User: Which surface of this DUF3168 domain-containing protein does my nanobody cover?

Target: MSHLRQQIRERAATTLTGLSTTGSNVFQSRTYPLERASLPGICIFTNEETSEIQSQGNPRNIQKILSLSIQGFASSSTGVDDTLDTISKEVEIAMQGDIRLNNLAQDSYLSETSISISGEGEKEIGSVTLTYTVIYQHAENNPGAAL

Starting nanobody: QVQLQESGGGLVQAGGSLRLSCAASGSTDSIPKMGWYRQAPGKEREFVAGINLALFKDYADSVKGRFTISRDNAKNTVYLQMNSLKPEDTAVYYCAVEEYDWDDDGGFRRVPRTYWGQGTQVTVSS

Predicted complex (target, then binder):
């Protein structure tokens, strides 16, 4: 059984596949594969994670606070910001409907939004990064099974 | 294996309504995408409506405004409310479900596997 962090990333990718703006362009990578996929699209990856002891004994219950990044990409000759905001809206709706991420997590919530736009020539390529805080627990000796 | 149980088809007069149901069972935790296709005699199977795990919906142009798709994630059940039915809607309606395998070979490409129901006949008389 894979690590809960991997299971959470895969669940988020599943939930975010088939949104109106990005369709099936969902990838679990840190860079968007422009050579293999059209825009707009989404990348999903994990970042920092902290651990907190929640019980005494052996094994202990461990709470994890995971940073999950959902990054939308768009290119448009007119209004890339509008497309990024539409992606953000759709992602926020989808994630709110799956707060427990198939019961792998106890909670998840949007904690930061960052927007970056860079243009060369007449087209702009932009990204929006929605950082979700995901809280999950596991027994210290069993990081593949949620409590 | 996912097994699909369809219901709700039948004979109805033009302008009438029907509601189709499809319950998915088997070794499934949650189903990423569920939907409906239809096949009229002598024609290819065509997409009607789809709904993903987050309840985002997609419709064929020919049914927009008349059909409404919905799903109950707790029951792994998808529904198609068909209103203002026309004789041209006459077809066998098939439930479809997709499961995903995530390939971790540098692209994280999803590999879908589609399961089909046995179909339910919808007949709209004039």
């Amino acid at each position: 059984m894979s690590h809960l962090r991997q299971q959470i990333r895969e669940r988020a990718a599943t939930t975010l596949t088939g949104l109106s703006t990005t369709g099936s362009n969902v990838f679990q990578s840190r860079t968007y594969p422009l050579e293999r996929a059209s825009l707009p699209g989404i990348c999903i990856f994990t970042n920092e994670e902290t651990s907190e002891i929640q019980s005494q004994g052996n094994p202990r219950n461990i709470q994890k606070i995971l940073s999950l990044s959902i990054q939308g990409f768009a290119s448009s000759s007119t209004g890339v910001d509008d497309t990024l905001d539409t992606i953000s809206k759709e992602v926020e709706i989808a994630m709110q409907g799956d707060i427990r991420l198939n019961n792998l997590a106890q909670d998840s919530y949007l904690s930061e939004t960052s927007i970056s736009i860079s243009g060369e020539g007449e087209k702009e390529i932009g990204s929006v990064t929605l950082t979700y805080t995901v809280i999950y627990q596991h027994a210290e000796n069993n990081p593949g099974a949620a409590l | 294996q996912v097994q699909l149980q369809e219901s709700g088809g039948g004979l109805v007069q033009a302008g009438g309504s029907l509601r189709l149901s499809c319950a998915a069972s088997g070794s499934t935790d949650s189903i990423p995408k569920m939907g409906w296709y239809r096949q009229a005699p002598g024609k290819e199977r065509e997409f009607v409506a789809g709904i993903n795990l987050a309840l985002f919906k997609d419709y064929a142009d020919s049914v927009k405004g008349r059909f409404t798709i919905s799903r109950d994630n707790a029951k792994n059940t998808v529904y198609l409310q068909m209103n203002s039915l026309k004789p041209e809607d006459t077809a066998v309606y098939y439930c479809a479900v997709e499961e995903y395998d995530w390939d971790d070979d540098g692209g994280f490409r999803r590999v879908p596997r589609t399961y089909w129901g046995q179909g339910t006949q919808v007949t709209v008389s004039s």

Expert: It covers helical target residues around Thr14 and Ala94, plus loop residues including Thr17, Ser24 and Gln28. Numbering is sequential along each chain, not an antibody scheme. All structures and binding changes here are a computational model's predictions, not observations.

User: In the binder's CDR3, Phe108 rests against target Gln28 and Ser29, while Arg109 has no steady partner. What do F108Y and R109E do to affinity?

Expert: They raise predicted affinity, and both are kept. Tyr108 holds the same contacts, while Glu109 meets target Phe27 and forms a salt bridge with Arg36. Charge reversal plausibly helps, though neither substitution is isolated.

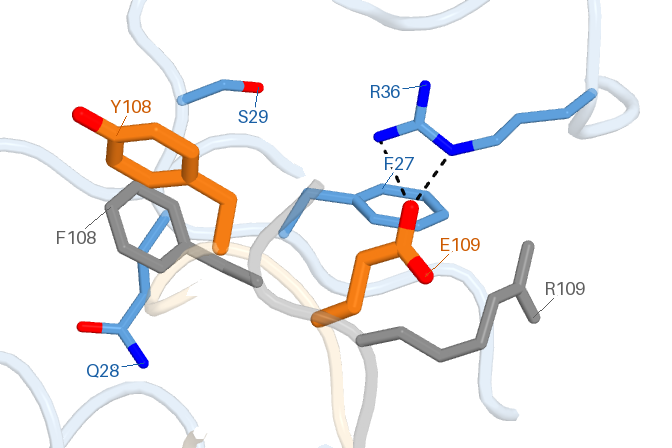
F108Y and R109E by target Phe27, Gln28, Ser29 and Arg36, with old side chains gray, new ones orange and target residues blue. Throughout, dashed lines are the polar contacts of just the one model drawn; the text goes by what most predictions agree on, which may be fewer bonds.

User: Binder Trp102 in CDR3 touches target Glu10, Ala13 and Gln28 and hydrogen-bonds to Thr14. Does W102Y raise, lower or preserve binding?

Expert: It lowers predicted binding sharply, leaving no reliable pose. Tyrosine may be unable to reproduce the indole's fit and hydrogen bond.

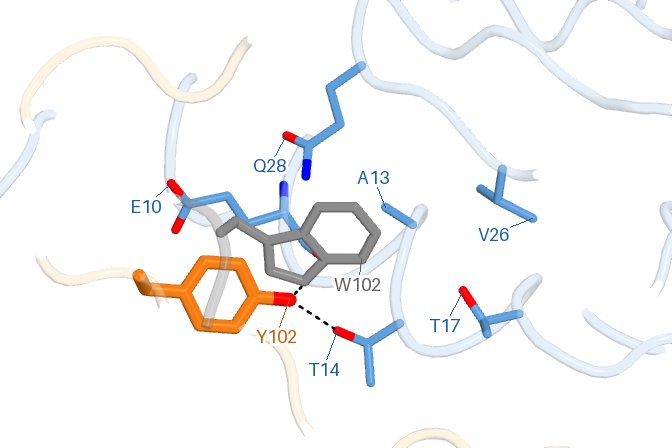
W102Y by target Glu10, Ala13, Thr14 and Gln28.

User: Binder Tyr100, also in CDR3, lies against target Thr14 and Thr17. If the best design so far acquires Y100W, which way does binding move?

Expert: Far downward, most likely. The model cannot place the binder confidently; perhaps the double ring is too bulky beside these threonines.

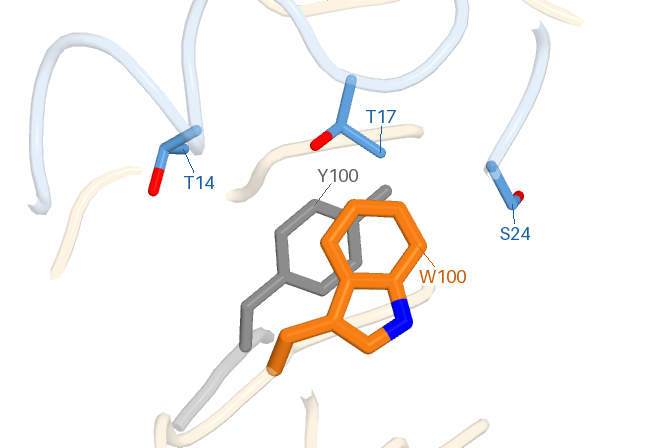
Y100W by target Thr14, Thr17 and Ser24.

User: Would ordering Y100L with G107N give me a better binder? That replaces the same tyrosine and a CDR3 glycine whose backbone hydrogen-bonds to target Gln28.

Expert: No, a much worse one is predicted, without a dependable pose. Glycine allows backbone shapes that other residues resist, so the loop may need it, but either substitution could be responsible.

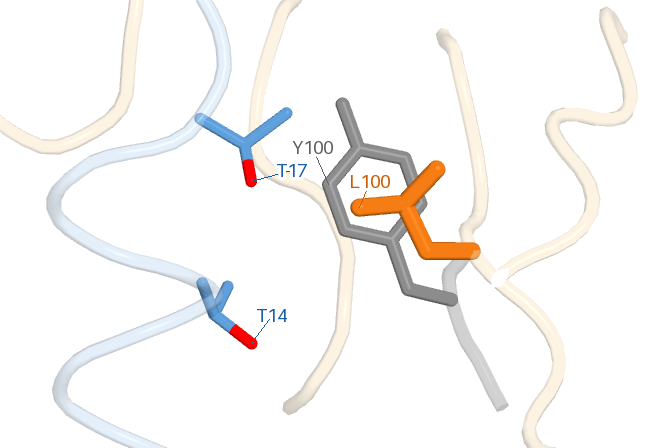
Y100L by target Thr14 and Thr17.

User: Binder Ala54 in CDR2 touches target Ala94, and Arg110 in CDR3 hydrogen-bonds to target Ser24. What do A54K and R110G do?

Expert: They greatly reduce predicted affinity, and no convincing complex emerges. Lysine may crowd a small hydrophobic contact, or glycine may loosen CDR3.

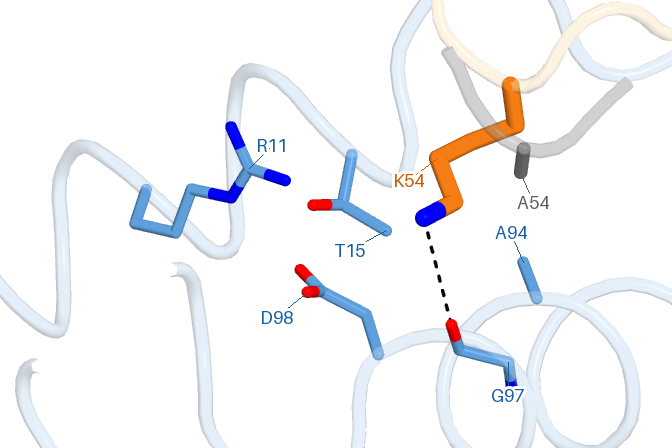
A54K by target Thr15, Ala94 and Asp98.

User: Binder Asn52 in CDR2 hydrogen-bonds to the backbone of target Thr17. Does N52Q raise, lower or preserve binding?

Expert: It lowers it steeply in the prediction, and the pose becomes uncertain. The amide remains, so its longer reach is probably the problem against this stretch of backbone.

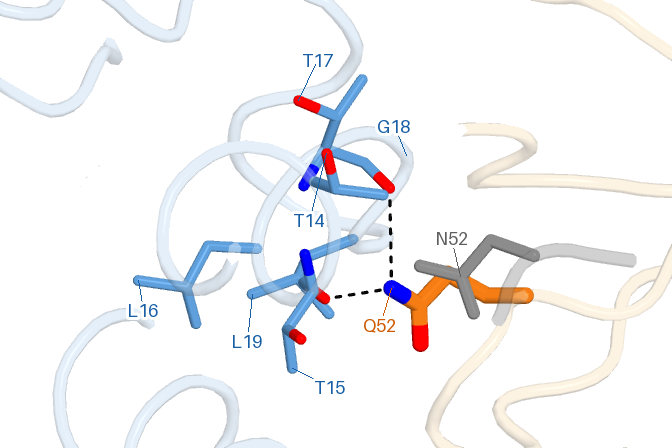
N52Q by target Thr15, Thr17 and Gly18.

User: In the binder's CDR1, Ser30 hydrogen-bonds to target Arg11 and Pro32 sits against Thr14. Where would S30D with P32I move binding?

Expert: A long way down, the model predicts, with no trustworthy pose. Aspartate might seem suited to arginine, but either its charge or isoleucine's branched bulk could upset the fit.

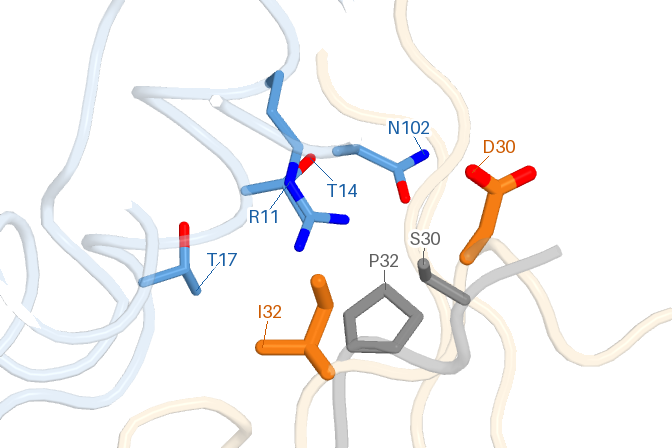
S30D and P32I by target Arg11, Thr14 and Thr17.

User: Would S30G with W102F be a better order? Those replace the binder's hydrogen-bonding partners for target Arg11 and Thr14.

Expert: No, this candidate is predicted to be worse. Gly30 only grazes target Arg11 and Thr14, Phe102 keeps just Ala13, and binder Tyr100 loses Thr14. Giving up both hydrogen bonds may explain it.

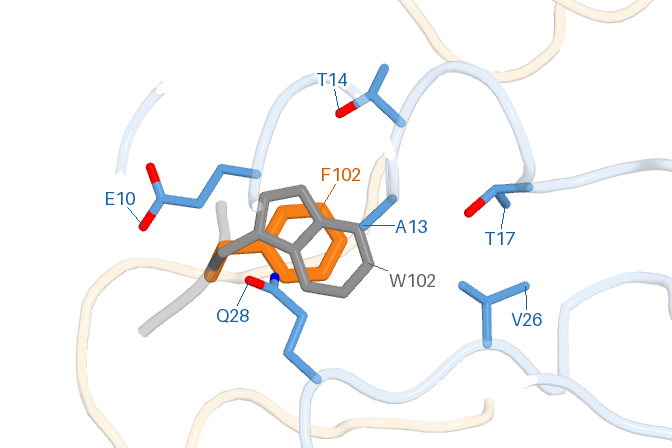
W102F by target Glu10, Ala13, Thr14 and Gln28.

User: What does R110Y alone do, replacing the binder arginine that bonds to target Ser24?

Expert: It lowers predicted affinity. Tyr110 merely brushes target Ser24 and Val26, and binder Tyr100 slips off Thr14. The large ring may sit poorly against this loop.

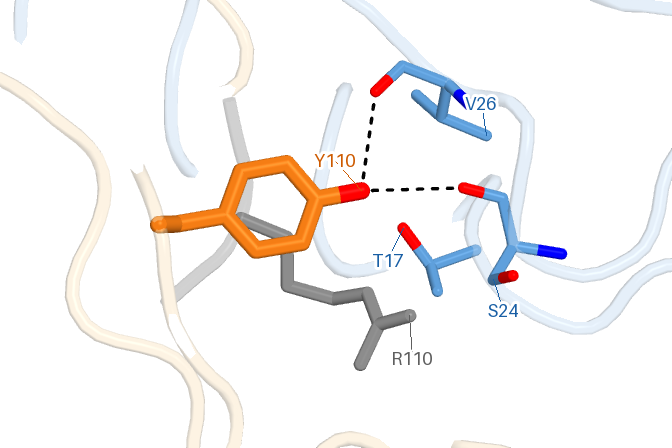
R110Y by target Thr17, Ser24 and Val26.

User: Binder Lys33 in CDR1 has no steady target contact, while Arg110 has its bond to Ser24. Does K33I with R110H raise, lower or preserve binding?

Expert: It raises predicted binding, and both join the best design so far. Ile33 skims target Thr17 and Gly18, His110 finds no steady partner, and binder Tyr100 loses Thr14. These contacts do not explain the gain, though the Ser24 bond appears dispensable.

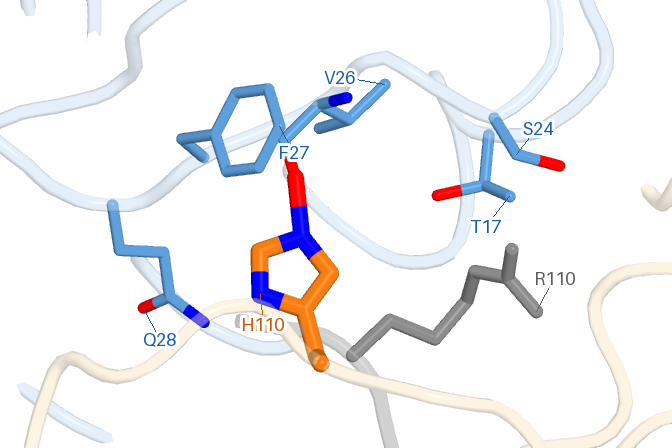
R110H by target Ser24, Val26 and Phe27.

User: Binder Pro32 now touches target Thr14 and Thr17. Which direction would P32A take binding?

Expert: Upward, by the prediction, so it is carried forward. Ala32 keeps only Thr17, but binder Leu53 gains target Thr14 and Trp102 gains Val26, while Glu109 loses its salt bridge. Removing the rigid ring may let neighboring loops settle closer.

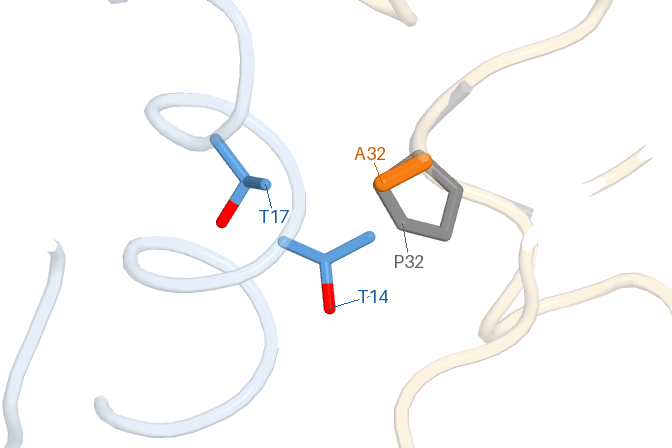
P32A by target Thr14 and Thr17.

User: Binder Tyr100 now touches target Thr17, and Trp102 spans Glu10, Ala13, Thr14, Val26 and Gln28. Would ordering Y100L with W102F give me a better binder?

Expert: No, an equivalent one is expected, so neither is kept. Leu100 reaches target Thr14 and Thr17, while Phe102 retains Glu10 and Ala13. Binder Asn52 gains a hydrogen bond to target Thr15's backbone and Glu109 regains its salt bridge, perhaps compensating. Leucine's tolerance here casts suspicion on G107N earlier, although the surrounding design differs.

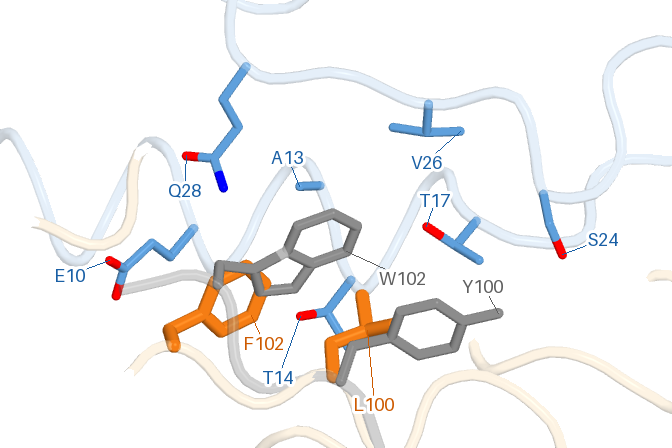
Y100L and W102F by target Glu10, Ala13, Thr14 and Thr17.

User: Binder Asp29 in CDR1 lightly touches target Arg11, Thr14 and Asn102. What does D29Y do alongside W102F, which replaces that broadly contacting tryptophan?

Expert: The pair lowers predicted affinity. Tyr29 only grazes target Thr14, and Phe102 holds Glu10 and Gln28. Binder Asn52 gains the Thr15 backbone bond and Glu109 touches Arg36, apparently without offsetting the loss. Removing negative charge near target Arg11 may contribute.

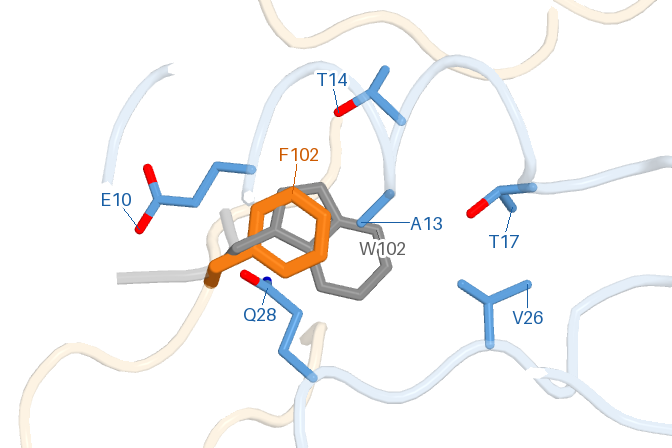
W102F by target Glu10, Thr14 and Gln28.

User: Binder Asn52 bonds to target Thr17's backbone and touches Gly18. Does N52S, again with W102F, raise, lower or preserve binding?

Expert: It roughly preserves predicted binding, and is not adopted. Ser52 keeps Gly18 without the hydrogen bond, Phe102 touches target Glu10, Ala13 and Gln28, and binder Ile33 settles against Thr17. Position 52 seems to tolerate shortening better than lengthening.

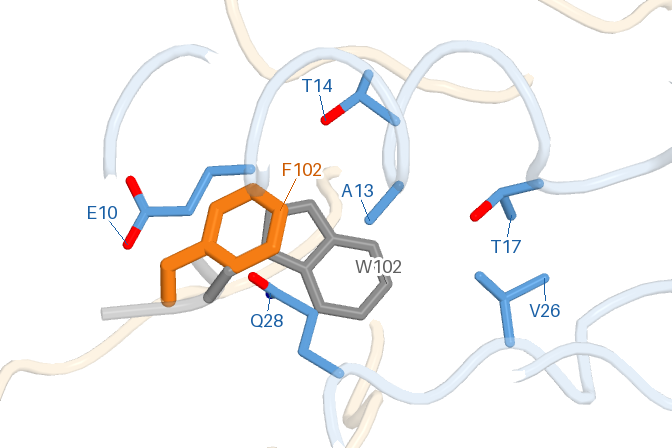
W102F by target Glu10, Ala13 and Gln28.

User: Binder Ser30 now only brushes target Thr14. Where would S30G with W102F move binding in this version?

Expert: Downward, most likely. Gly30 still brushes Thr14, but Phe102 keeps only target Glu10. Since W102F appears in level candidates too, glycine may be loosening CDR1, though that is not isolated.

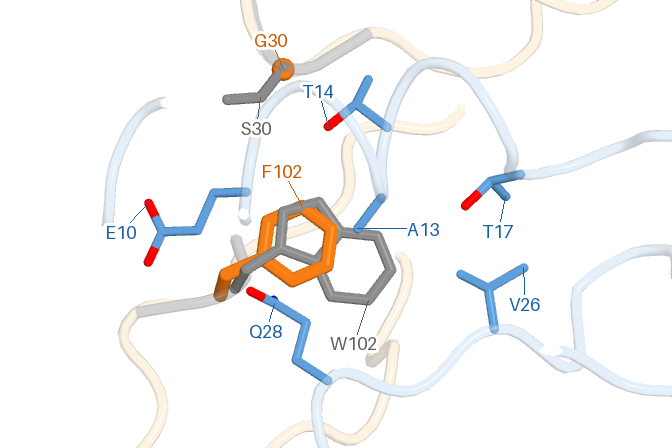
S30G and W102F by target Glu10, Ala13 and Thr14.

User: Would ordering D29S with A54M improve things? Binder Asp29 skims target Arg11, Thr14 and Asn102, and Ala54 touches Ala94.

Expert: No, a worse binder is predicted. Binder Ser29 just grazes target Arg11. Met54 reaches target Thr15, Ala94, Gly97 and Asp98, but binder Leu53 loses Thr14 and Thr15. Methionine may displace its neighbor, though the lost aspartate could also matter.

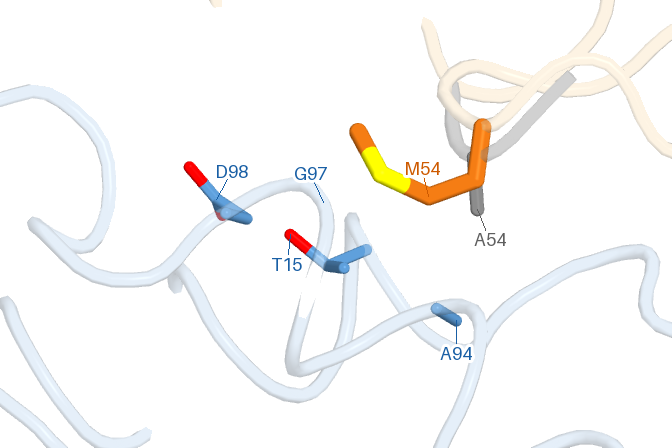
A54M by target Thr15, Ala94, Gly97 and Asp98.

User: Which design comes out best, and what does this target want?

Expert: It carries P32A, K33I, F108Y, R109E and R110H, and is predicted to bind far better than the start, with a confidently modelled interface.

Final design: QVQLQESGGGLVQAGGSLRLSCAASGSTDSIAIMGWYRQAPGKEREFVAGINLALFKDYADSVKGRFTISRDNAKNTVYLQMNSLKPEDTAVYYCAVEEYDWDDDGGYEHVPRTYWGQGTQVTVSS

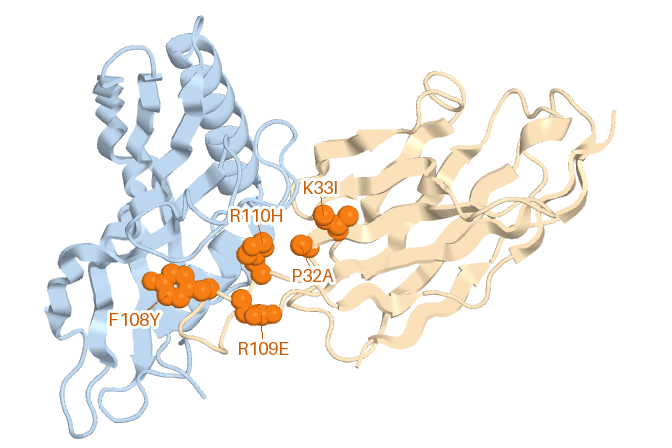
The whole final complex, with the target pale blue, the binder pale orange and changed side chains as orange spheres.

In CDR2, the predictions favor a short polar residue at 52 beside target Thr17 and Gly18, Leu53 against Arg11, Thr14 and Thr15, and small Ala54 against Ala94. Binder Phe56, never varied, covers target Leu19, Glu90 and Ile93.

In CDR3, they favor Trp102 across the patch around target Thr14, with phenylalanine tolerated only in some combinations. Binder position 100 takes tyrosine, or possibly leucine, against target Thr17. Binder Tyr108 meets target Ser29 and His110 ends up against Phe27; these, like Glu109 and Ile33, are supported only in pairs. In CDR1, alanine beats proline at 32.

The predictions argue against glutamine at 52, tryptophan at 100 and tyrosine at 102 or 110. Less certainly, they discourage long side chains at 54, isoleucine at 32, and replacing binder Asp29, Ser30 or Gly107.